# Interface mutations in a nanobody designed against a nitrite reductase small subunit

A surface built mostly from loops presents a binder with a chemical problem: apolar side chains, charges and exposed backbone must all be accommodated side by side. The site examined here, on the small subunit of nitrite reductase (NADH) from Actinomycetes, was of this kind. All structures and binding changes below were predicted computationally, not observed.

Target sequence: MTVELRVPEGWLTVCELSALIPGRGVAALLPDGSQAAVFVDRAGRPYAIANQDPFTGAQVLSRGLVGTVAGRAFVASPLLKQRFDLESGRCLDHDEVAVRTYPVRTAATSAAR

Starting nanobody sequence: QVQLQESGGGLVQPGGSLRLSCAASGGTSSDYVMSWVRQAPGEGREWVSSIVLDSGETFYADSVKGRFTIARDNVKNTLYLLMDSLKSDDTAVYYCAKTDRSRRPWEDAHWGQGTQVTVSS

The predicted pose of the binder on its target:
Amino acid sequence: MTVELRVPEGWLTVCELSALIPGRGVAALLPDGSQAAVFVDRAGRPYAIANQDPFTGAQVLSRGLVGTVAGRAFVASPLLKQRFDLESGRCLDHDEVAVRTYPVRTAATSAAR
Amino acid sequence: QVQLQESGGGLVQPGGSLRLSCAASGGTSSDYVMSWVRQAPGEGREWVSSIVLDSGETFYADSVKGRFTIARDNVKNTLYLLMDSLKSDDTAVYYCAKTDRSRRPWEDAHWGQGTQVTVSS
């Protein structure tokens, strides 16, 4: 199983799904020079958001603390602690702020995918 | 009242080294992040490195990883940026910032006046 992100050039392979540990993100450099932060939940569902913390400009969200609130997964910035919903990219602590999300999928390494 | 004073900038040749210092006074919360941010002429500010005060965890922009080291002396309340293998692209004014993690980012950060780093042969 691989994890793939949608970029303008098509689907970009980031890593093996087995390389993702629930609660720990990885950073992926994209063709346009930006970075995505990629996460997986305990059910194996992948998420991808921008790696840049919009409050600091720092490329750090992949190193944030992952949690849940009301069944929704989020990551908290390791610098300033603002929480970003992993599905929508919206900041849970500041209504007017959001980060980009990326379409993300798993692709089977077997014939079934 | 937090006050920040940068020093240690200067003119160096490519491949050279500098150590920047940021002396901090006032404010004693353990819930701060300290950062180095640089600005080249005609460009926006670029985040360089941060350190979280209570855990000591460090973060680096990809453009400086392996060349720059952020460090802090808790006794002197001084932040350092050790810069090795300097390149012309590192030429900028370097600012020290201190941000309360319980407050709004950047708009509420305390900033120093900056110190000029120039890398030129």
């Amino acid at each position: 199983m691989t994890v793939e992100l949608r970029v303008p050039e098509g689907w970009l392979t980031v890593c093996e799904l087995s390389a993702l540990i629930p609660g720990r993100g990885v950073a992926a450099l994209l063709p346009d020079g930006s970075q995505a932060a990629v996460f997986v939940d305990r059910a194996g569902r992948p998420y991808a958001i921008a790696n840049q913390d919009p409050f600091t400009g720092a490329q750090v969200l992949s190193r944030g603390l992952v949690g849940t609130v009301a069944g929704r997964a989020f990551v908290a910035s390791p610098l300033l602690k603002q929480r970003f919903d992993l599905e929508s990219g919206r900041c849970l602590d500041h209504d007017e702020v959001a980060v980009r999300t990326y379409p993300v999928r798993t692709a089977a390494t077997s014939a079934a995918r | 009242q937090v006050q920040l004073q940068e020093s240690g900038g200067g003119l160096v040749q490519p491949g050279g080294s500098l150590r920047l210092s940021c002396a901090a006074s006032g404010g004693t919360s353990s819930d701060y992040v300290m950062s180095w941010v640089r600005q080249a002429p005609g460009e926006g500010r670029e985040w360089v490195s941060s350190i979280v005060l209570d855990s000591g965890e460090t973060f680096y922009a990809d453009s400086v990883k392996g060349r720059f080291t952020i460090a802090r002396d808790n006794v002197k309340n001084t932040l350092y940026l050790l810069m090795d293998s300097l390149k012309s692209d590192d030429t900028a004014v370097y600012y020290c910032a201190k941000t309360d993690r319980s407050r709004r980012p950047w708009e509420d950060a305390h900033w120093g006046q900056g110190t000029q780093v120039t890398v030129s042969s």

Residues were numbered sequentially along each chain, without an antibody scheme. Each variant was made from, and compared with, the current lead, initially the starting nanobody.

## 1. Ser50→Arg and Val52→Ala

Predicted binding worsened greatly with Ser50→Arg and Val52→Ala in CDR2. Ser50 had rested against target Leu79, while Val52 grazed target Pro78 and Leu79. The variant could not be placed reliably. A bulky cation may have suited this apolar patch poorly, but neither mutation was tested alone.

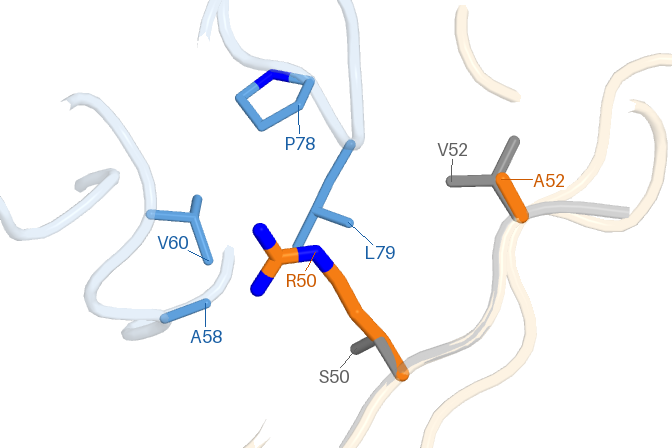
Ser50→Arg and Val52→Ala superimposed on the earlier pose, with old side chains gray, new ones orange, and target Ala58, Val60, Pro78 and Leu79 blue. Dashes in these pictures mark polar contacts in a single prediction; the text goes by what most predictions agree on, which may be fewer bonds.

## 2. Trp106→Gly

Trp106→Gly in CDR3 appeared neutral for modelled binding. The indole's contact with target Phe55 vanished, and the nanobody shifted, losing the salt bridge from its Asp31 to target Lys81. New packing against target Thr56, Gln59 and Leu79 may have compensated. The lead was unchanged.

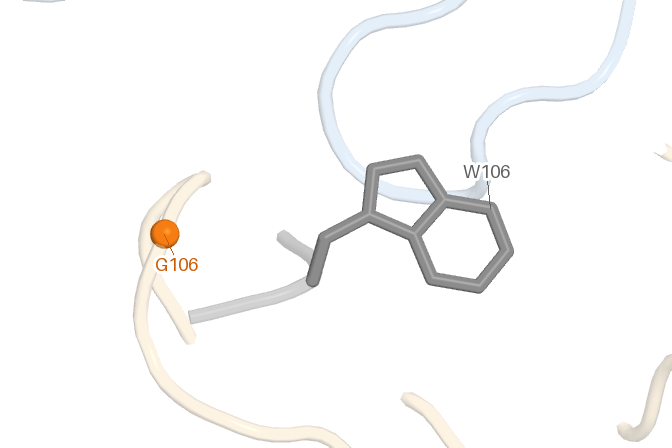
Trp106→Gly, with the old binder superimposed on the new pose.

## 3. Phe59→Leu

Phe59→Leu in CDR2 was predicted to disfavor complex formation. The ring had spanned target Val60, Arg63, Pro78 and Leu79, whereas leucine reached only Pro78 and Leu79. The pose moved, separating binder Glu57 from target Arg63. A broad aromatic face probably covered this patch better.

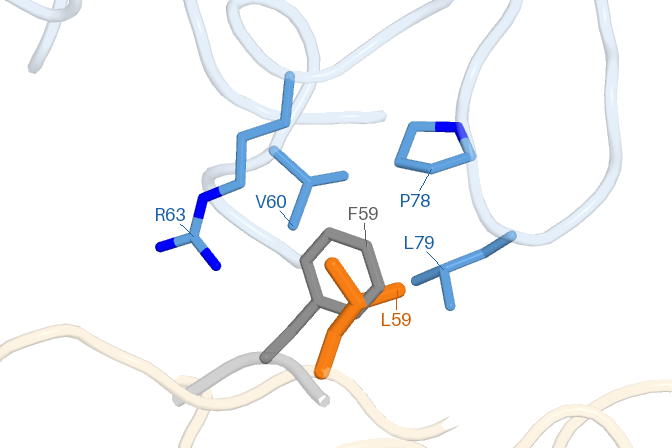
Phe59→Leu beside target Val60, Arg63, Pro78 and Leu79.

## 4. Arg101→Val and Trp106→Thr

Computed binding fell sharply with Arg101→Val and Trp106→Thr in CDR3. Arginine had hydrogen-bonded to the target backbone at Pro78 and Leu79. In the shifted pose, valine merely brushed target Leu80, and threonine did not replace the contact with target Phe55. Losing both large side chains together may have left CDR3 poorly anchored.

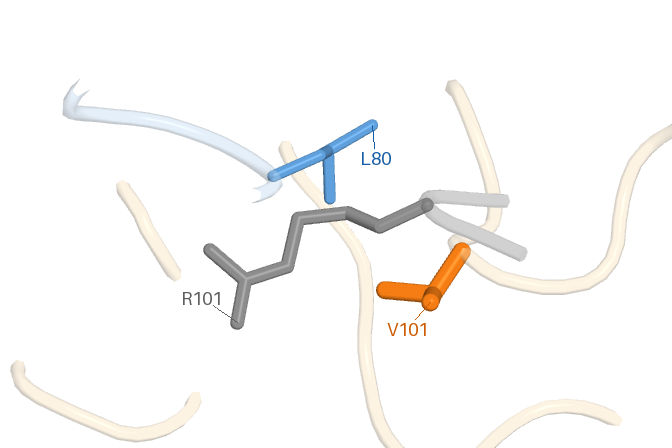
Arg101→Val near target Leu80, with the old binder superimposed on the new pose.

## 5. Arg101→Glu

Arg101→Glu was a predicted gain for binding, and this variant became the current lead. Glutamate made no lasting target contact, but the nanobody resettled, bringing its Trp47, Val52 and Thr99 against target Gln59, Leu79 and Phe55, respectively. In this background, repacking and relief of arginine's repulsion with target Lys81 may have outweighed the lost hydrogen bonds.

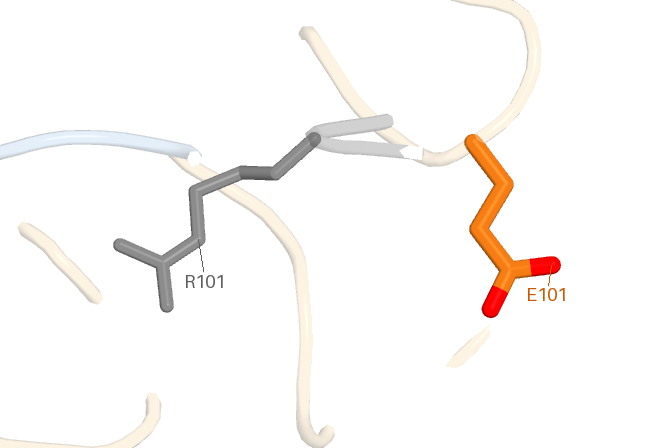
Arg101→Glu, with the old binder superimposed on the new pose.

## 6. Arg104→Glu

Arg104→Glu in CDR3 was expected to strongly disfavor complex formation. Arginine had only skimmed target Phe55, and no dependable pose emerged for the variant, so contacts did not explain the loss. Repulsion from the acidic target loop around Asp93 was one possibility.

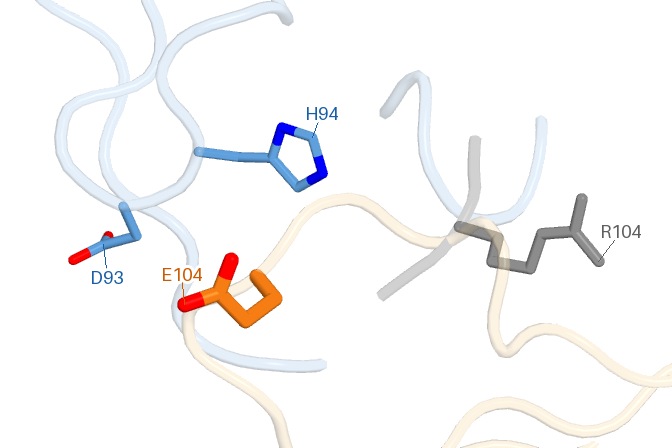
Arg104→Glu superimposed on the earlier pose, near target Asp93 and His94.

## 7. Asp31→Met and Pro105→Leu

Modelled binding improved with Asp31→Met in CDR1 and Pro105→Leu in CDR3, and both were carried forward. Leucine nestled against target Pro54, Phe55 and Val97, which proline had scarcely reached. Aspartate had grazed target Leu80, and methionine found no consistent partner. Better apolar burial by leucine was plausible, although the mutations were not separated.

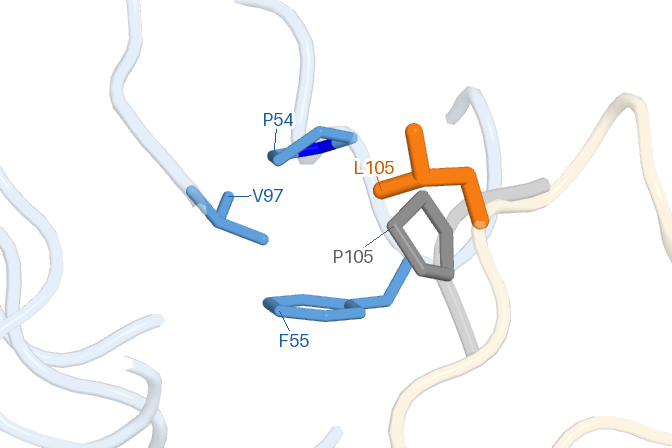
Pro105→Leu beside target Pro54, Phe55 and Val97.

## 8. Trp106→Ser

Trp106→Ser amounted to a large loss in predicted binding. In the current lead, tryptophan lay against target Thr56 and Gly57 and shared a main-chain hydrogen bond with target Pro54. Serine kept none of this, the pose shifted, and binder Leu105 left target Val97. Given the earlier tolerance of glycine, tryptophan had apparently become important in this arrangement of CDR3.

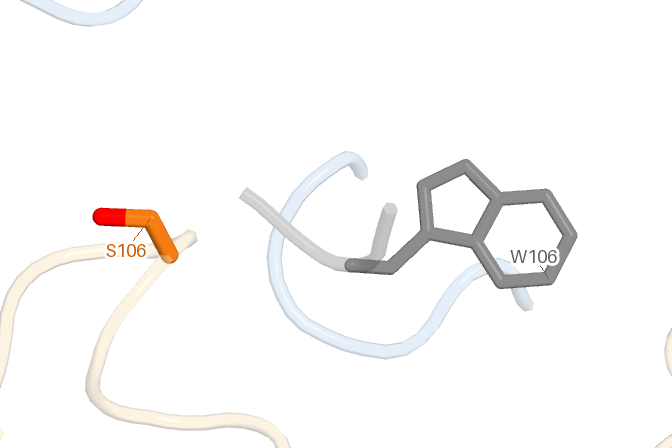
Trp106→Ser, with the old binder superimposed on the new pose.

## 9. Glu101→Arg and Trp106→Ser

Together, Glu101→Arg and Trp106→Ser were predicted to disfavor complex formation. Serine again forfeited tryptophan's contacts, while arginine, unlike glutamate, hydrogen-bonded to the target Leu80 backbone and formed a salt bridge with target Asp93. The loss was milder than with serine alone, suggesting partial compensation.

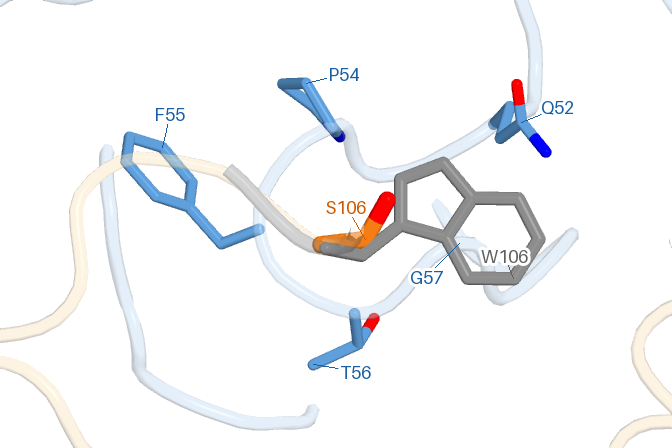
Trp106→Ser beside target Gln52, Pro54, Phe55, Thr56 and Gly57.

## 10. Phe59→Arg

Computed binding deteriorated severely with Phe59→Arg. Phenylalanine had covered target Val60, Pro78 and Leu79, and the variant's placement was uncertain. Arginine presumably brought charge onto an apolar surface near target Arg63, and, like leucine, lacked the aromatic ring.

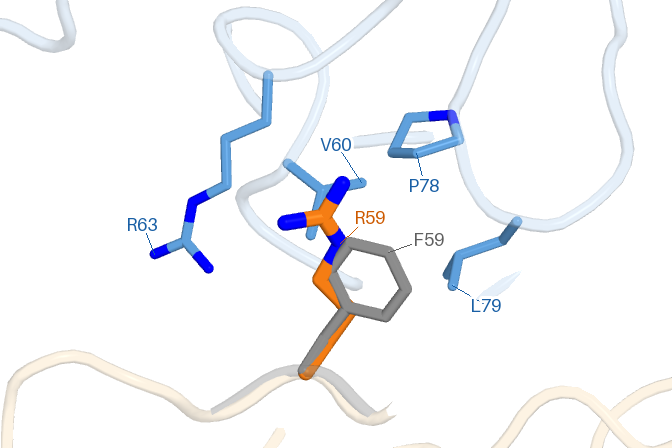
Phe59→Arg superimposed on the earlier pose, near target Val60, Arg63, Pro78 and Leu79.

## 11. Val33→Ala and Leu105→Arg

Val33→Ala in CDR1 with Leu105→Arg represented a loss for modelled binding. Alanine gave up valine's packing against target Leu79 and Leu80, while arginine retained target Val97 but released Pro54 and Phe55. New hydrogen bonds elsewhere, to target Thr56, Arg63 and His94, apparently could not offset the reduced apolar contact. Either mutation could have been responsible.

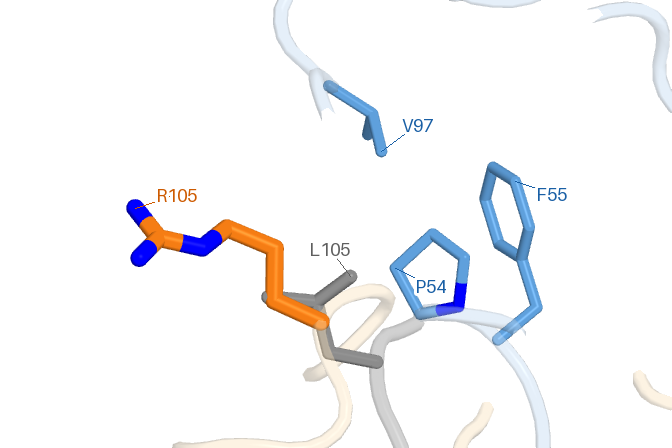
Leu105→Arg beside target Pro54, Phe55 and Val97.

## 12. Asp100→Gly

Asp100→Gly in CDR3 was expected to leave complex formation essentially unaffected, and was not retained. Aspartate had hardly touched target Leu80, whereas glycine formed a main-chain hydrogen bond with target Phe55. Binder Val33 and Ser50 meanwhile lost their packing against target Leu79, perhaps cancelling the benefit.

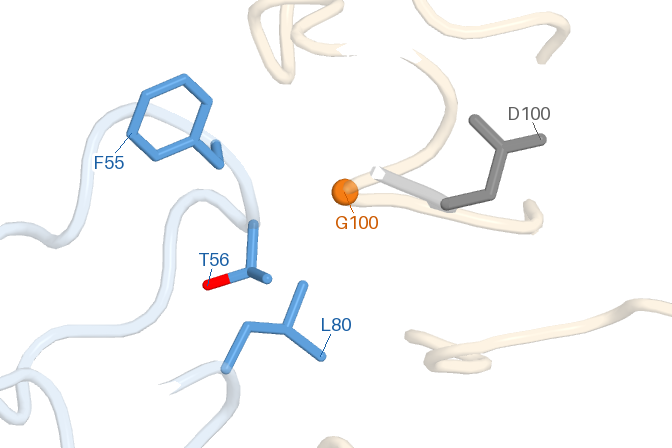
Asp100→Gly near target Phe55, Thr56 and Leu80, with the old binder superimposed on the new pose.

## 13. Asp100→Arg

Predicted binding dropped steeply with Asp100→Arg, and no trustworthy pose was obtained. Because glycine had been tolerated, losing aspartate's charge or its marginal contact with target Leu80 was an unlikely cause. Arginine's bulk or positive charge more probably disturbed the loop.

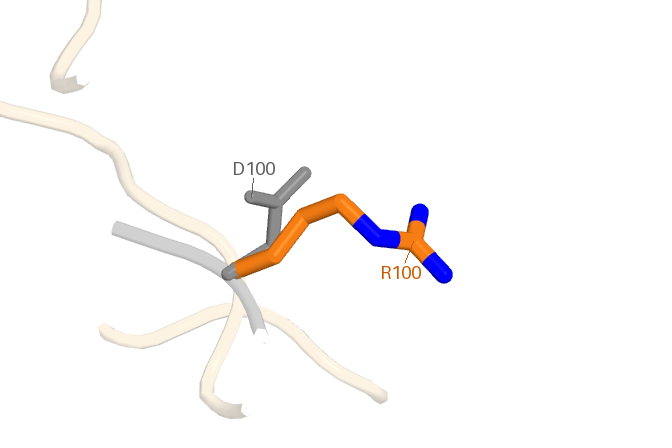
Asp100→Arg superimposed on the earlier pose.

## 14. Glu101→Arg

Glu101→Arg emerged as a gain for computed binding and entered the current lead. Where glutamate had lacked a partner, arginine leaned on target Leu80 and hydrogen-bonded to its backbone. This reversed variant 5, but now with Met31 and Leu105 in the binder. Arginine no longer sat close to the charge of target Lys81, suggesting that its value depended on how the loop presented it.

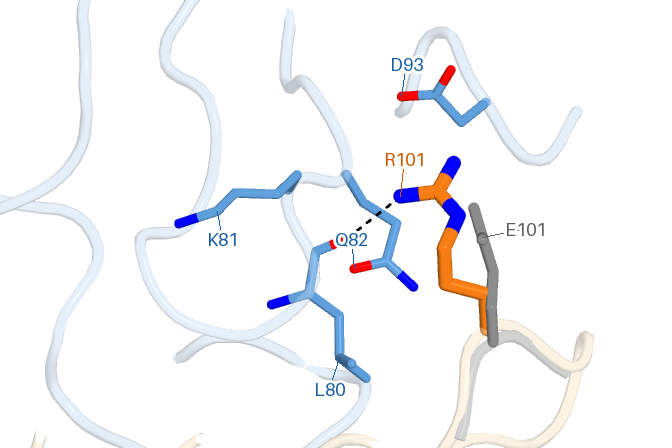
Glu101→Arg beside target Leu80, Lys81, Gln82 and Asp93.

## 15. Thr99→Phe

Thr99→Phe in CDR3 was predicted to favor complex formation and was kept. Threonine had contacted target Phe55, Thr56 and Leu80, of which phenylalanine retained only Thr56, and binder Trp106 lost contact with target Gln52. The contacts therefore did not explain the gain, though the ring may have helped shape CDR3.

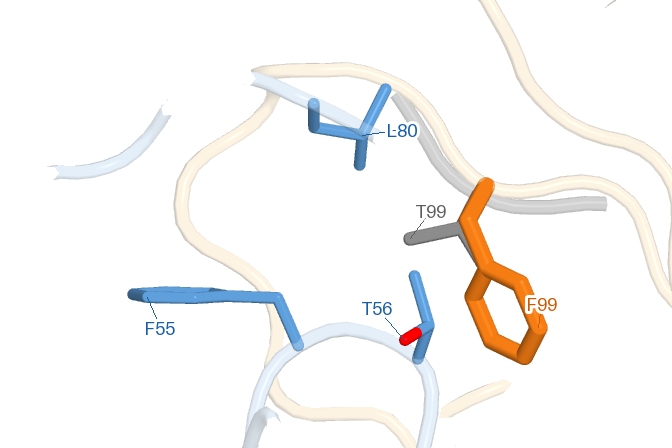
Thr99→Phe beside target Phe55, Thr56 and Leu80.

## 16. Arg103→Ala

Modelled binding held roughly steady with Arg103→Ala in CDR3, which was not adopted. Alanine still touched target His94 but lost arginine's hydrogen bonds to target Asp93 and His94. Binder Arg101 gained a backbone hydrogen bond to target His94 and packing against target Leu80, possibly making up the difference.

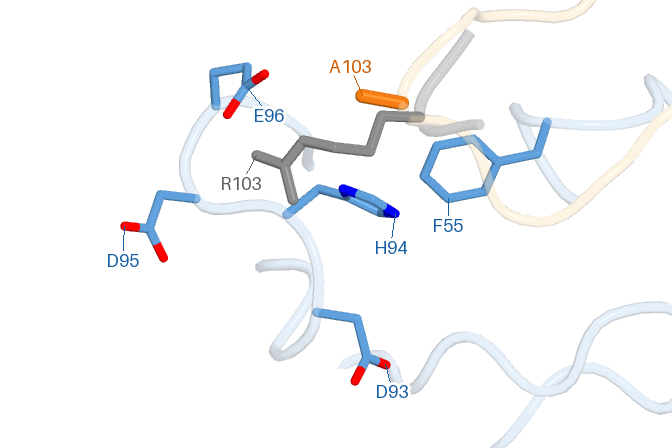
Arg103→Ala beside target Phe55, Asp93, His94, Asp95 and Glu96.

## The resulting design and the site's preferences

The best design was variant 15, which differed from the start by Asp31→Met, Thr99→Phe and Pro105→Leu. Its predicted binding was far better than that of the starting nanobody, and its interface was modelled with confidence.

Final nanobody sequence: QVQLQESGGGLVQPGGSLRLSCAASGGTSSMYVMSWVRQAPGEGREWVSSIVLDSGETFYADSVKGRFTIARDNVKNTLYLLMDSLKSDDTAVYYCAKFDRSRRLWEDAHWGQGTQVTVSS

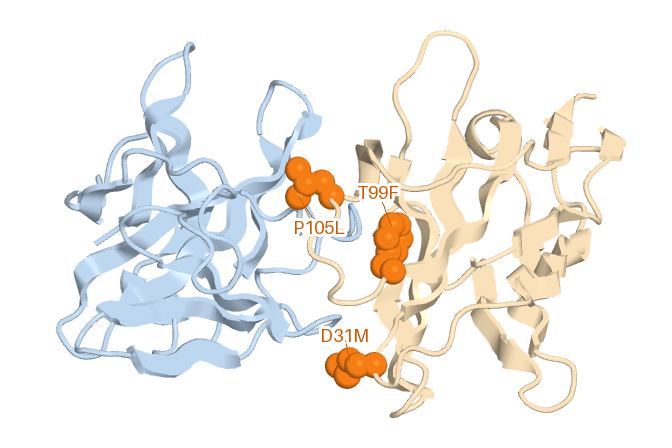
The final complex, with the target pale blue, the binder pale orange and side chains differing from the start as orange spheres.

The predictions favored apolar coverage of the target's loops. Binder Phe59 covered target Val60, Arg63, Pro78 and Leu79, and outperformed both leucine and arginine. Binder Val33, Ser50 and Val52 gathered around target Leu79, and framework Trp47 lay along target Gly57 to Val60, although none was tested individually.

In CDR3, the predictions favored phenylalanine at 99 and, in the later leads, tryptophan at 106, against target Pro54, Thr56 and Gly57. Binder Leu105 appeared well matched to target Pro54, Phe55 and Val97, though its gain was shared with Met31. Arginine at 101 was preferred when it could reach the target Leu80 backbone and Asp93 while avoiding the charge of target Lys81.

Small residues were tolerated at binder positions 100 and 103. The predictions argued against arginine at 59 or 100, glutamate at 104 and serine at 106, and, from paired mutations only, against arginine at 50 or 105 and alanine at 33 or 52. Overall, they favored aromatic and aliphatic side chains over the target's apolar patches, with each charge judged in its current pose.